Designing a nanobody against ribosomal protein uL23

How does a small protein hold on to a surface that mixes greasy side chains, charges and exposed backbone? Nonpolar groups gain from being covered, but a polar group that loses its water needs a new partner. That is the problem at this site on the large ribosomal subunit protein uL23 from Planctomycetota. Our binder is a nanobody, numbered sequentially along its chain rather than by an antibody scheme. Every structure and binding effect here is computed, not measured.

Target sequence: MTNLDRFYSIIRKPVLSEKATYDTGGRNAYHFRVPVDANKVEIKRAVEKLFNVKVTKVNTLTKRAKPVRRGWVSGTSQAWKRAMVTIAQGQTIEIL

Starting nanobody: EVQLVESGGGLVQAGGSLRLSCVASGIDIGGSPHAWYRQPPGNERDWVATIIFSATNRADSVKGRFTVSRDNAKNTLYLQMNSLEPEDTATYYCWDFRNEIWGQGTLVTVSS

Co-folded model of the target and the binder:
Amino acid sequence: MTNLDRFYSIIRKPVLSEKATYDTGGRNAYHFRVPVDANKVEIKRAVEKLFNVKVTKVNTLTKRAKPVRRGWVSGTSQAWKRAMVTIAQGQTIEIL
Amino acid sequence: EVQLVESGGGLVQAGGSLRLSCVASGIDIGGSPHAWYRQPPGNERDWVATIIFSATNRADSVKGRFTVSRDNAKNTLYLQMNSLEPEDTATYYCWDFRNEIWGQGTLVTVSS
């Protein structure tokens, strides 16, 4: 149960940035937020299963936790991992 | 309790359009991966489309004709089907990946 729940929760929000937009248009690569402890094999499997595509490459970068504020209460955001997932030529993922 | 309820199916002429709805209860539809599948009469279920947050993919056979979307405020997943063909005749199901739950299905019949 825990492993299935983790598997279907690995791929989180798409990352929308100038670099992510460039990579999608130029390299058929898609950027996603993933858990910091997700490895490349898990990310590849999840993308392939959920989107029905073939993944050719996965690159990851861990992002530092940041200070955040909610109203007058201060805190720290969670660290997160950015995955760049390159898929087979001729396949696409649509980002809305 | 997690439930998915499909609606919007019916009889339509070839070239026509339908929009299917899948209303979720017991979960936030925006926080889980979801898919549409279809089962033609006498055949296996075939994948139609997947949506995870704002990322989607569709089967090649429906690209340019079907669009998956959702309305988080209504907790509803949609499948907009345009330019329908008789080969699209099937019972359409929505699927929640995390809970591994199917809806009961809604029948779409496309006549020539």

In the starting model, the binder's CDR2 loop lies against target Leu50 and Phe51 and pairs with the backbone of target Glu94 and Leu96. Its CDR3 loop reaches target Asp5 and Tyr8. Each variant is built on the current lead and compared with it.

Binder Ser54 rests on target Leu96 and shares a backbone hydrogen bond with it, while binder Glu100 just brushes target Leu4 and Tyr8. Suppose we introduce S54L/E100H. What happens to binding?

Result: It would probably weaken. The model finds no reliable pose, so we cannot inspect new contacts or tell which mutation is responsible.

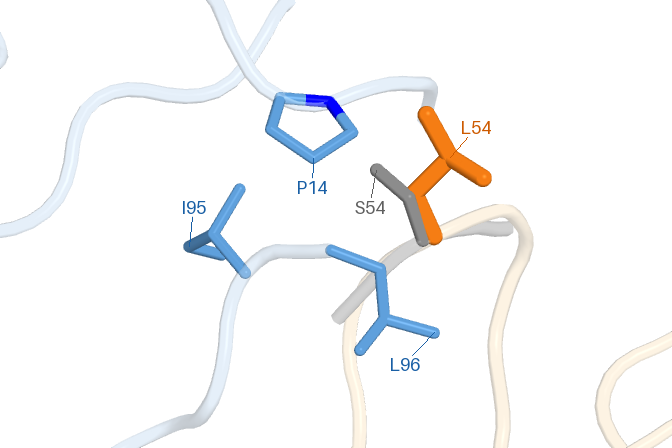
S54L beside target Pro14, Ile95 and Leu96, with the old side chain gray, the new one orange and target residues blue, as in all close-ups. The close-ups each come from a single predicted structure, whose polar contacts are dashed; the description keeps to bonds found in a majority of the models.

Binder Ile51 grazes target Leu96, Ser54's backbone partner, and binder Phe97 lies on target Tyr8 and Leu50. In which direction does I51T/S54R/F97Y move binding?

Result: Downward, by prediction. All three mutations add polarity near nonpolar target residues, which may be costly, but no dependable pose is available to check this.

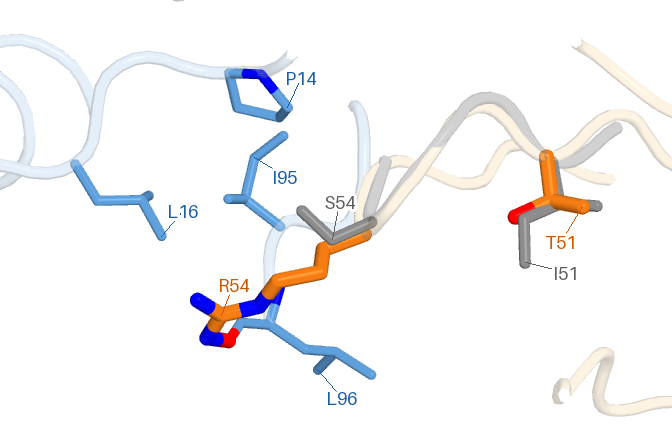
S54R and I51T near target Pro14, Leu16, Ile95 and Leu96.

Return to binder Ser54, on target Leu96, and Glu100, at the edge of target Leu4 and Tyr8. Does S54V/E100D make the binder stick better?

Result: No, predicted binding is worse. The model cannot place this variant with confidence, which leaves the cause open.

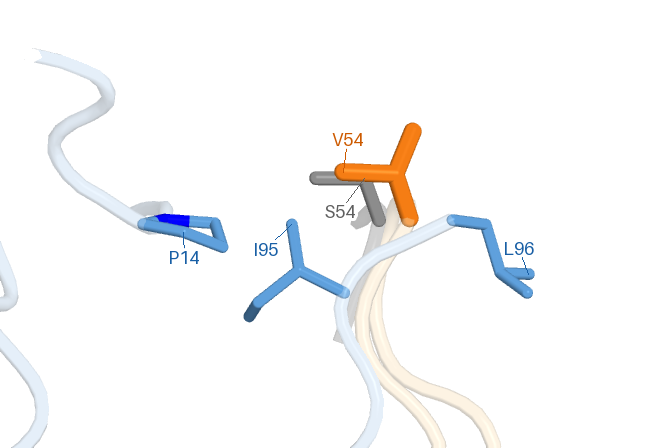
S54V alongside target Pro14, Ile95 and Leu96.

Binder Pro33 touches target Leu50, and Phe97 covers target Tyr8 and Leu50. Binder Asn57 lies against target Phe51 and hydrogen-bonds to its backbone. Does P33D/N57L/F97Y compromise recognition?

Result: Yes, severely in the prediction, and no credible pose emerges. Aspartate would put a charge beside a leucine, and leucine cannot make the asparagine's side-chain hydrogen bond. Either might contribute.

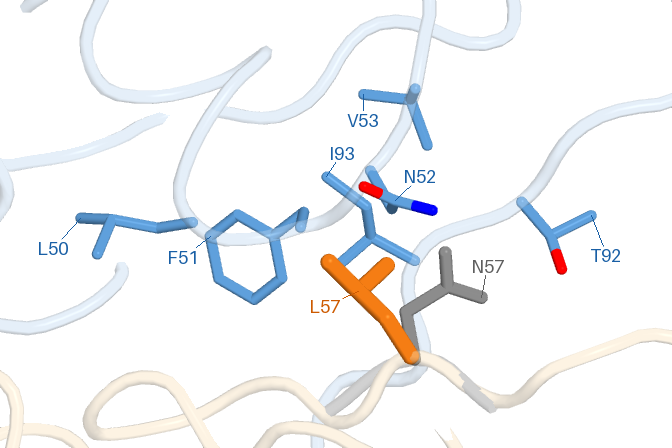
N57L, with the variant laid onto the lead's pose, near target Leu50, Phe51, Asn52 and Ile93.

Keep your eye on binder Asn57, bonded to target Phe51, and Phe97, on target Tyr8 and Leu50. How would binding shift with N57Y/F97A?

Result: It would probably stay about level, so the lead stands. The pose does move. Binder Tyr57 settles against target Pro14, Phe32, Phe51, Ile93 and Ile95, while Ala97 only skims target Phe7 and Leu50. The backbone bond to target Leu96 passes from binder Ser54 to Thr56. New packing in one place plausibly offsets lost packing in another.

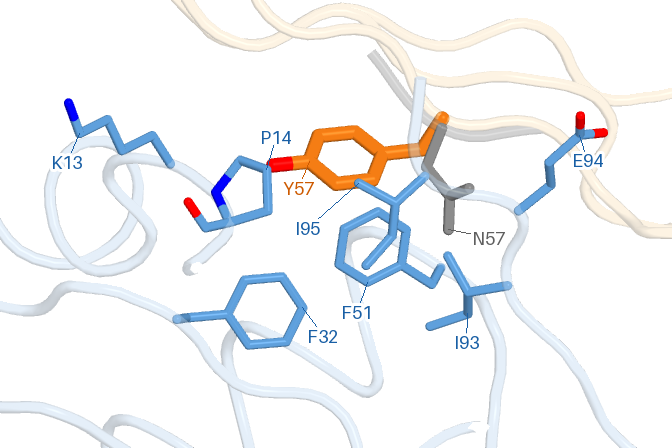
N57Y, with the old binder laid onto the new pose, among target Pro14, Phe32, Phe51, Ile93 and Ile95.

Binder Ser54 pairs with target Leu96, and Ala55 touches target Phe51. Binder Thr56 hydrogen-bonds to target Glu94, including backbone to backbone, and leans on Leu96. Does S54T/A55V/T56N improve complementarity?

Result: No, computed binding worsens, with no trustworthy pose. Changing three consecutive residues may disturb the backbone pairing, though we cannot see whether it does.

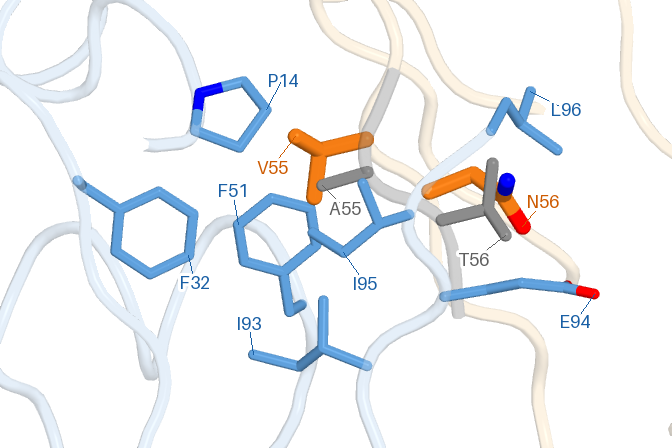
A55V and T56N near target Phe32, Phe51, Glu94 and Leu96.

Binder Arg98 forms a salt bridge with target Asp5. Next to it, Phe97 contacts target Tyr8 and Leu50, while Ser54 sits on target Leu96. What would happen if we introduced S54W/F97I/R98S?

Result: Binding would likely weaken. Serine cannot keep the salt bridge, but the pose is too uncertain to separate that loss from the other changes.

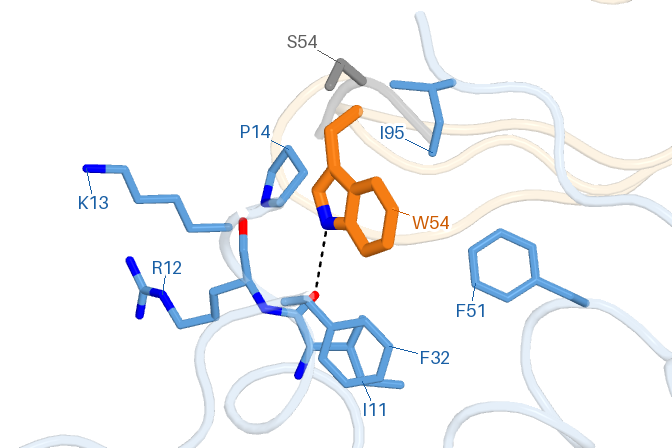
S54W near target Ile11, Pro14, Phe32 and Phe51.

Consider again binder Ser54, Ala55 and Thr56, which meet target Leu96, Phe51 and Glu94 respectively. Which way does S54M/A55V/T56Y send binding?

Result: The prediction points downward, without a convincing pose. Every variant so far that enlarges Ser54 has fared worse, which suggests a sensitive position, although each carries other mutations too.

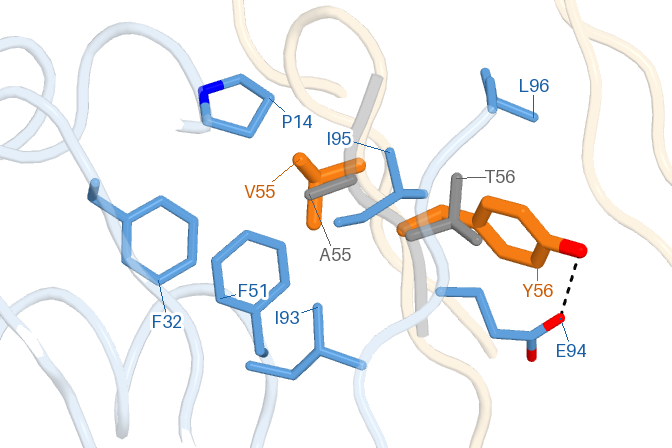
A55V and T56Y beside target Phe51, Ile93, Glu94 and Leu96.

Binder Ile52 rests on target Leu50 and Phe51, Ser54 pairs with target Leu96, and Ala55 touches target Phe51. What is your view: does I52F/S54G/A55L give a tighter grip?

Result: Yes, predicted binding improves greatly, and this variant becomes the current lead. Binder Phe52 spreads across target Ile11, Arg12, Lys13, Pro14 and Phe51. Binder Leu55 reaches target Pro14, Phe32, Phe51, Ile93 and Ile95, the patch that Tyr57 found earlier. Gly54 keeps the backbone bond to target Leu96. Elsewhere, binder Arg98 gains a bond to the backbone of target Ile11, and Thr56 loses one of its bonds to target Glu94.

The likely gain is fuller burial of nonpolar surface, perhaps helped by glycine's flexibility, but the three mutations share the credit.

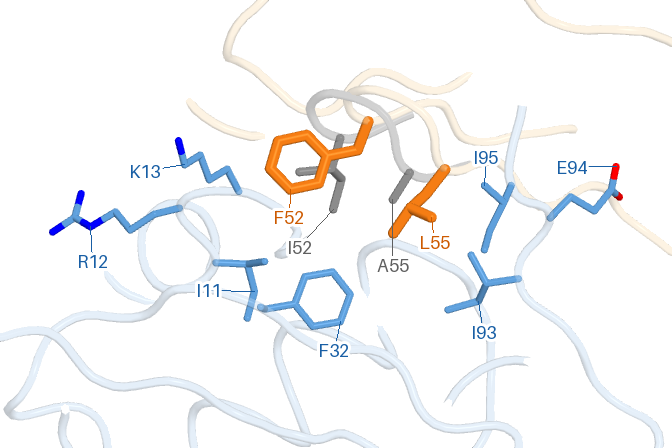
A55L and I52F against target Ile11, Arg12, Lys13, Phe32, Ile93 and Ile95.

In this lead, binder Phe97 still covers target Tyr8 and Leu50. Binder Glu100 lies against target Tyr8, close to the like charge of target Asp5. Does F97W/E100P impair recognition?

Result: No, recognition is predicted to improve, and we carry both mutations forward in a new lead. Binder Trp97 contacts target Phe7, Tyr8, Lys49 and Leu50 and hydrogen-bonds to the Tyr8 backbone. Pro100 stays on target Tyr8 without a charge. Tryptophan's broader ring and its NH donor probably help, as may relief of the repulsion.

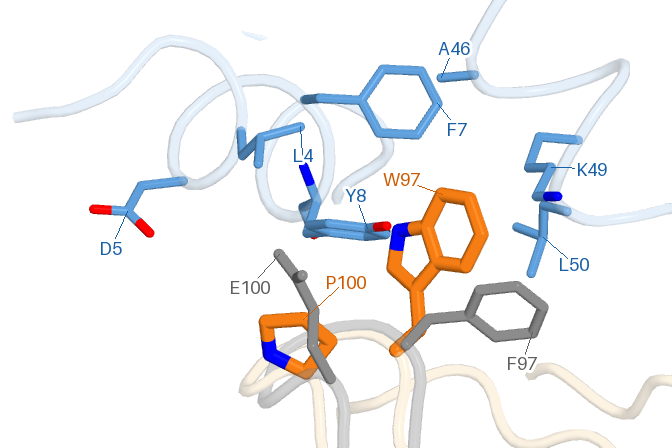
F97W and E100P near target Asp5, Phe7, Tyr8, Lys49 and Leu50.

Binder Thr50 hydrogen-bonds to the backbone of target Leu50 and touches both it and Phe51. Binder Thr56 pairs with target Glu94 and rests on Leu96. How would binding respond to T50E/T56D?

Result: It would likely weaken sharply, and the model settles on no reliable pose. One carboxylate would face nonpolar side chains and the other a glutamate, so burial of charge and repulsion are both plausible costs.

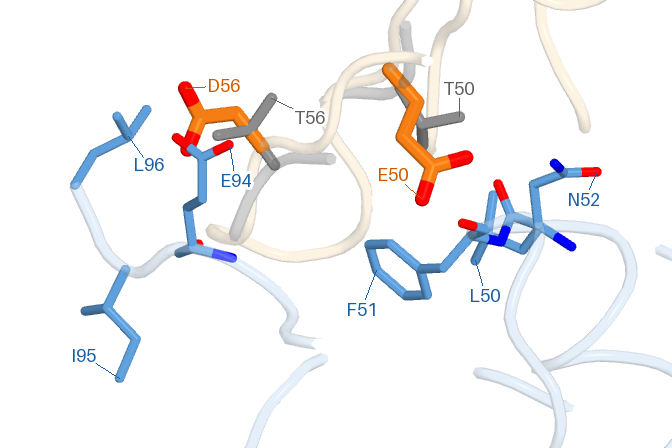
T50E and T56D, with the variant laid onto the lead's pose, near target Leu50, Phe51, Glu94 and Leu96.

Binder Phe52 now covers target Ile11, Lys13, Pro14, Phe32 and Phe51. Thr56 pairs with target Glu94, and Pro100 touches target Tyr8. Does F52Q/T56R/P100W make a better fit?

Result: No, computed binding is far worse. Binder Arg56 gains a salt bridge to target Glu94, but Gln52 offers just a hydrogen bond to the backbone of target Ile11, and Trp100 only grazes target Phe7 and Lys49. Binder Trp97 also loses its bond to target Tyr8. The new polar contacts apparently cannot repay these losses.

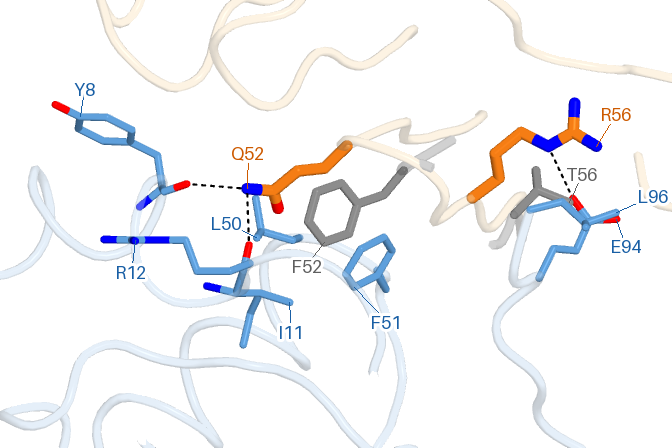
F52Q and T56R near target Ile11, Arg12, Phe51 and Glu94.

Binder Phe53 lies on target Lys13 and Pro14, and Gly54 pairs with target Leu96. Binder Trp97 spans target Phe7, Tyr8, Lys49 and Leu50. Suppose we make F53M/G54Q/W97S. What follows?

Result: Binding would probably fall a long way. Met53 and Gln54 preserve the old contacts, and Gln54 adds target Leu16, so position 54 can accommodate a side chain here. Ser97, however, hardly reaches target Tyr8 and Leu50, and binder Arg98 loses its bonds to the backbone of target Tyr8 and Ile11. Removing the tryptophan is the likeliest cause, though it is not tested alone.

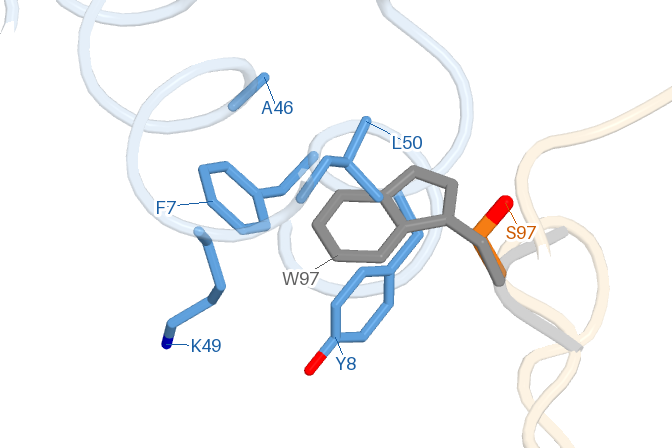
W97S beside target Phe7, Tyr8, Lys49 and Leu50.

Binder Pro33 and Thr50 both contact target Leu50, with Thr50 also bonding to its backbone, and Phe53 rests on target Lys13 and Pro14. In which direction does P33A/T50Y/F53W take binding?

Result: Steeply downward in the prediction, with no secure pose. Tyrosine may be too large for the threonine's place, but there are no contacts to confirm that.

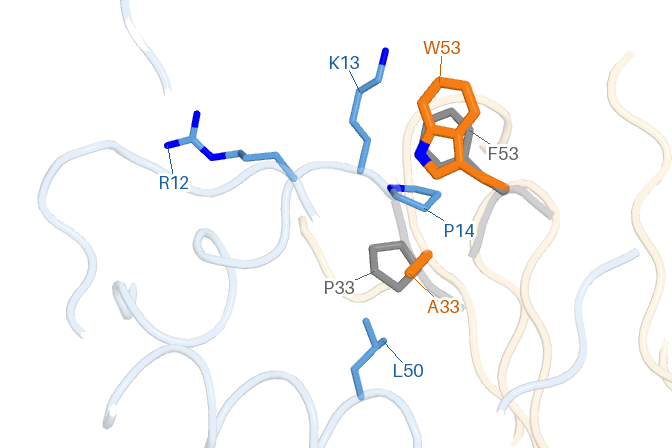
F53W and P33A near target Arg12, Lys13, Pro14 and Leu50.

Binder Arg98 hydrogen-bonds to the backbone of target Tyr8, Ile11 and Arg12, and Pro100 sits on target Tyr8. Would you expect R98S/P100D to hold the target better?

Result: No, modelled binding is worse. Binder Asp100 keeps contact with target Tyr8 and adds a hydrogen bond to it, but Ser98 makes only glancing contact there. Serine is probably too short to replace arginine's array of donors, and an acid at position 100 may again be unwelcome near target Asp5.

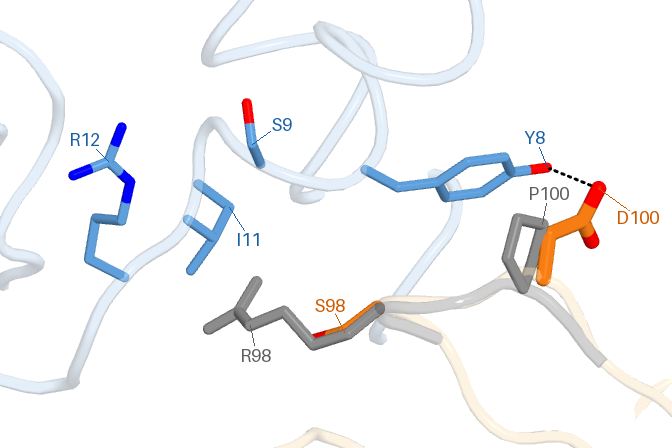
R98S and P100D beside target Tyr8, Ser9, Ile11 and Arg12.

Binder Gly54 pairs with target Leu96, while Trp97 covers target Phe7, Tyr8, Lys49 and Leu50 and bonds to the Tyr8 backbone. Does G54D/W97F compromise recognition?

Result: Yes, the prediction is worse. Asp54 retains the backbone pairing, but Phe97 touches only target Tyr8 and Leu50 and has no side-chain donor. Binder Phe52 also loses target Phe32. This supports a role for the tryptophan, although the new charge may contribute.

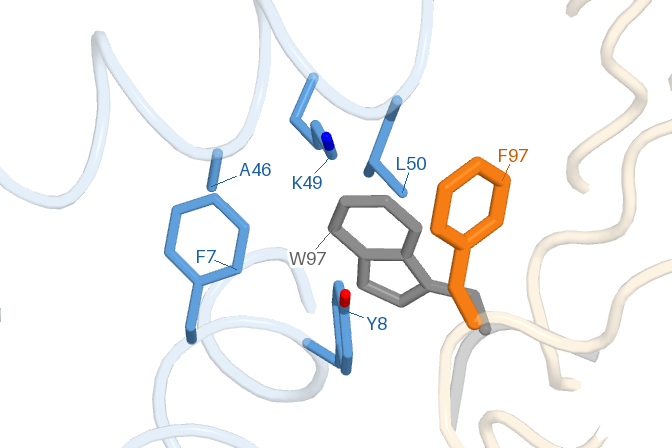
W97F beside target Phe7, Tyr8, Ala46, Lys49 and Leu50.

The best design overall is therefore I52F/S54G/A55L/F97W/E100P. Its predicted binding is far better than that of the start, and its interface is modelled with moderate confidence.

Final nanobody: EVQLVESGGGLVQAGGSLRLSCVASGIDIGGSPHAWYRQPPGNERDWVATIFFGLTNRADSVKGRFTVSRDNAKNTLYLQMNSLEPEDTATYYCWDWRNPIWGQGTLVTVSS

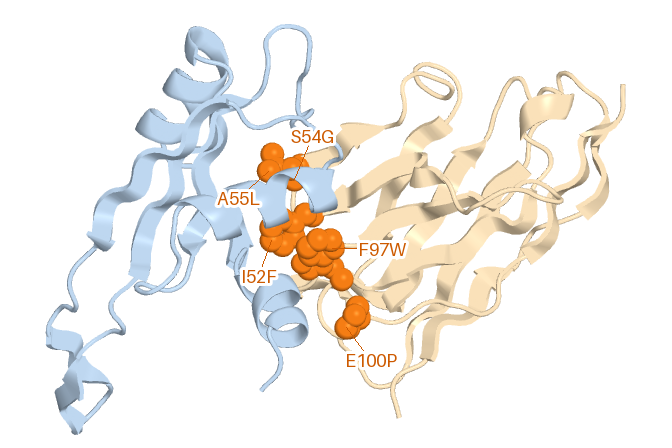
The final complex, with the target pale blue, the binder pale orange and the side chains that differ from the start as orange spheres.

So what does this target want? The predictions favor large nonpolar side chains at binder positions 52 and 55, here phenylalanine and leucine, over the patch around target Pro14, Phe32 and Phe51. They favor tryptophan at 97, which both covers the surface from target Phe7 and Tyr8 to Lys49 and Leu50 and donates a hydrogen bond. Around these, they favor partners for the target's backbone: binder Gly54 for Leu96, Thr56 for Glu94, Thr50 for Leu50, Asn57 for Phe51, and Arg98 for Tyr8, Ile11 and Arg12. Binder Arg58 keeps a salt bridge to target Glu94, and uncharged Pro100 suits the neighborhood of target Asp5.

The predictions argue against acids near target Asp5, Glu94 or Leu50, against enlarging binder positions 50 and 54, and against trading the rings at 52 and 97 for polar side chains. Since every variant combines mutations, these preferences are inferences that still need testing one at a time.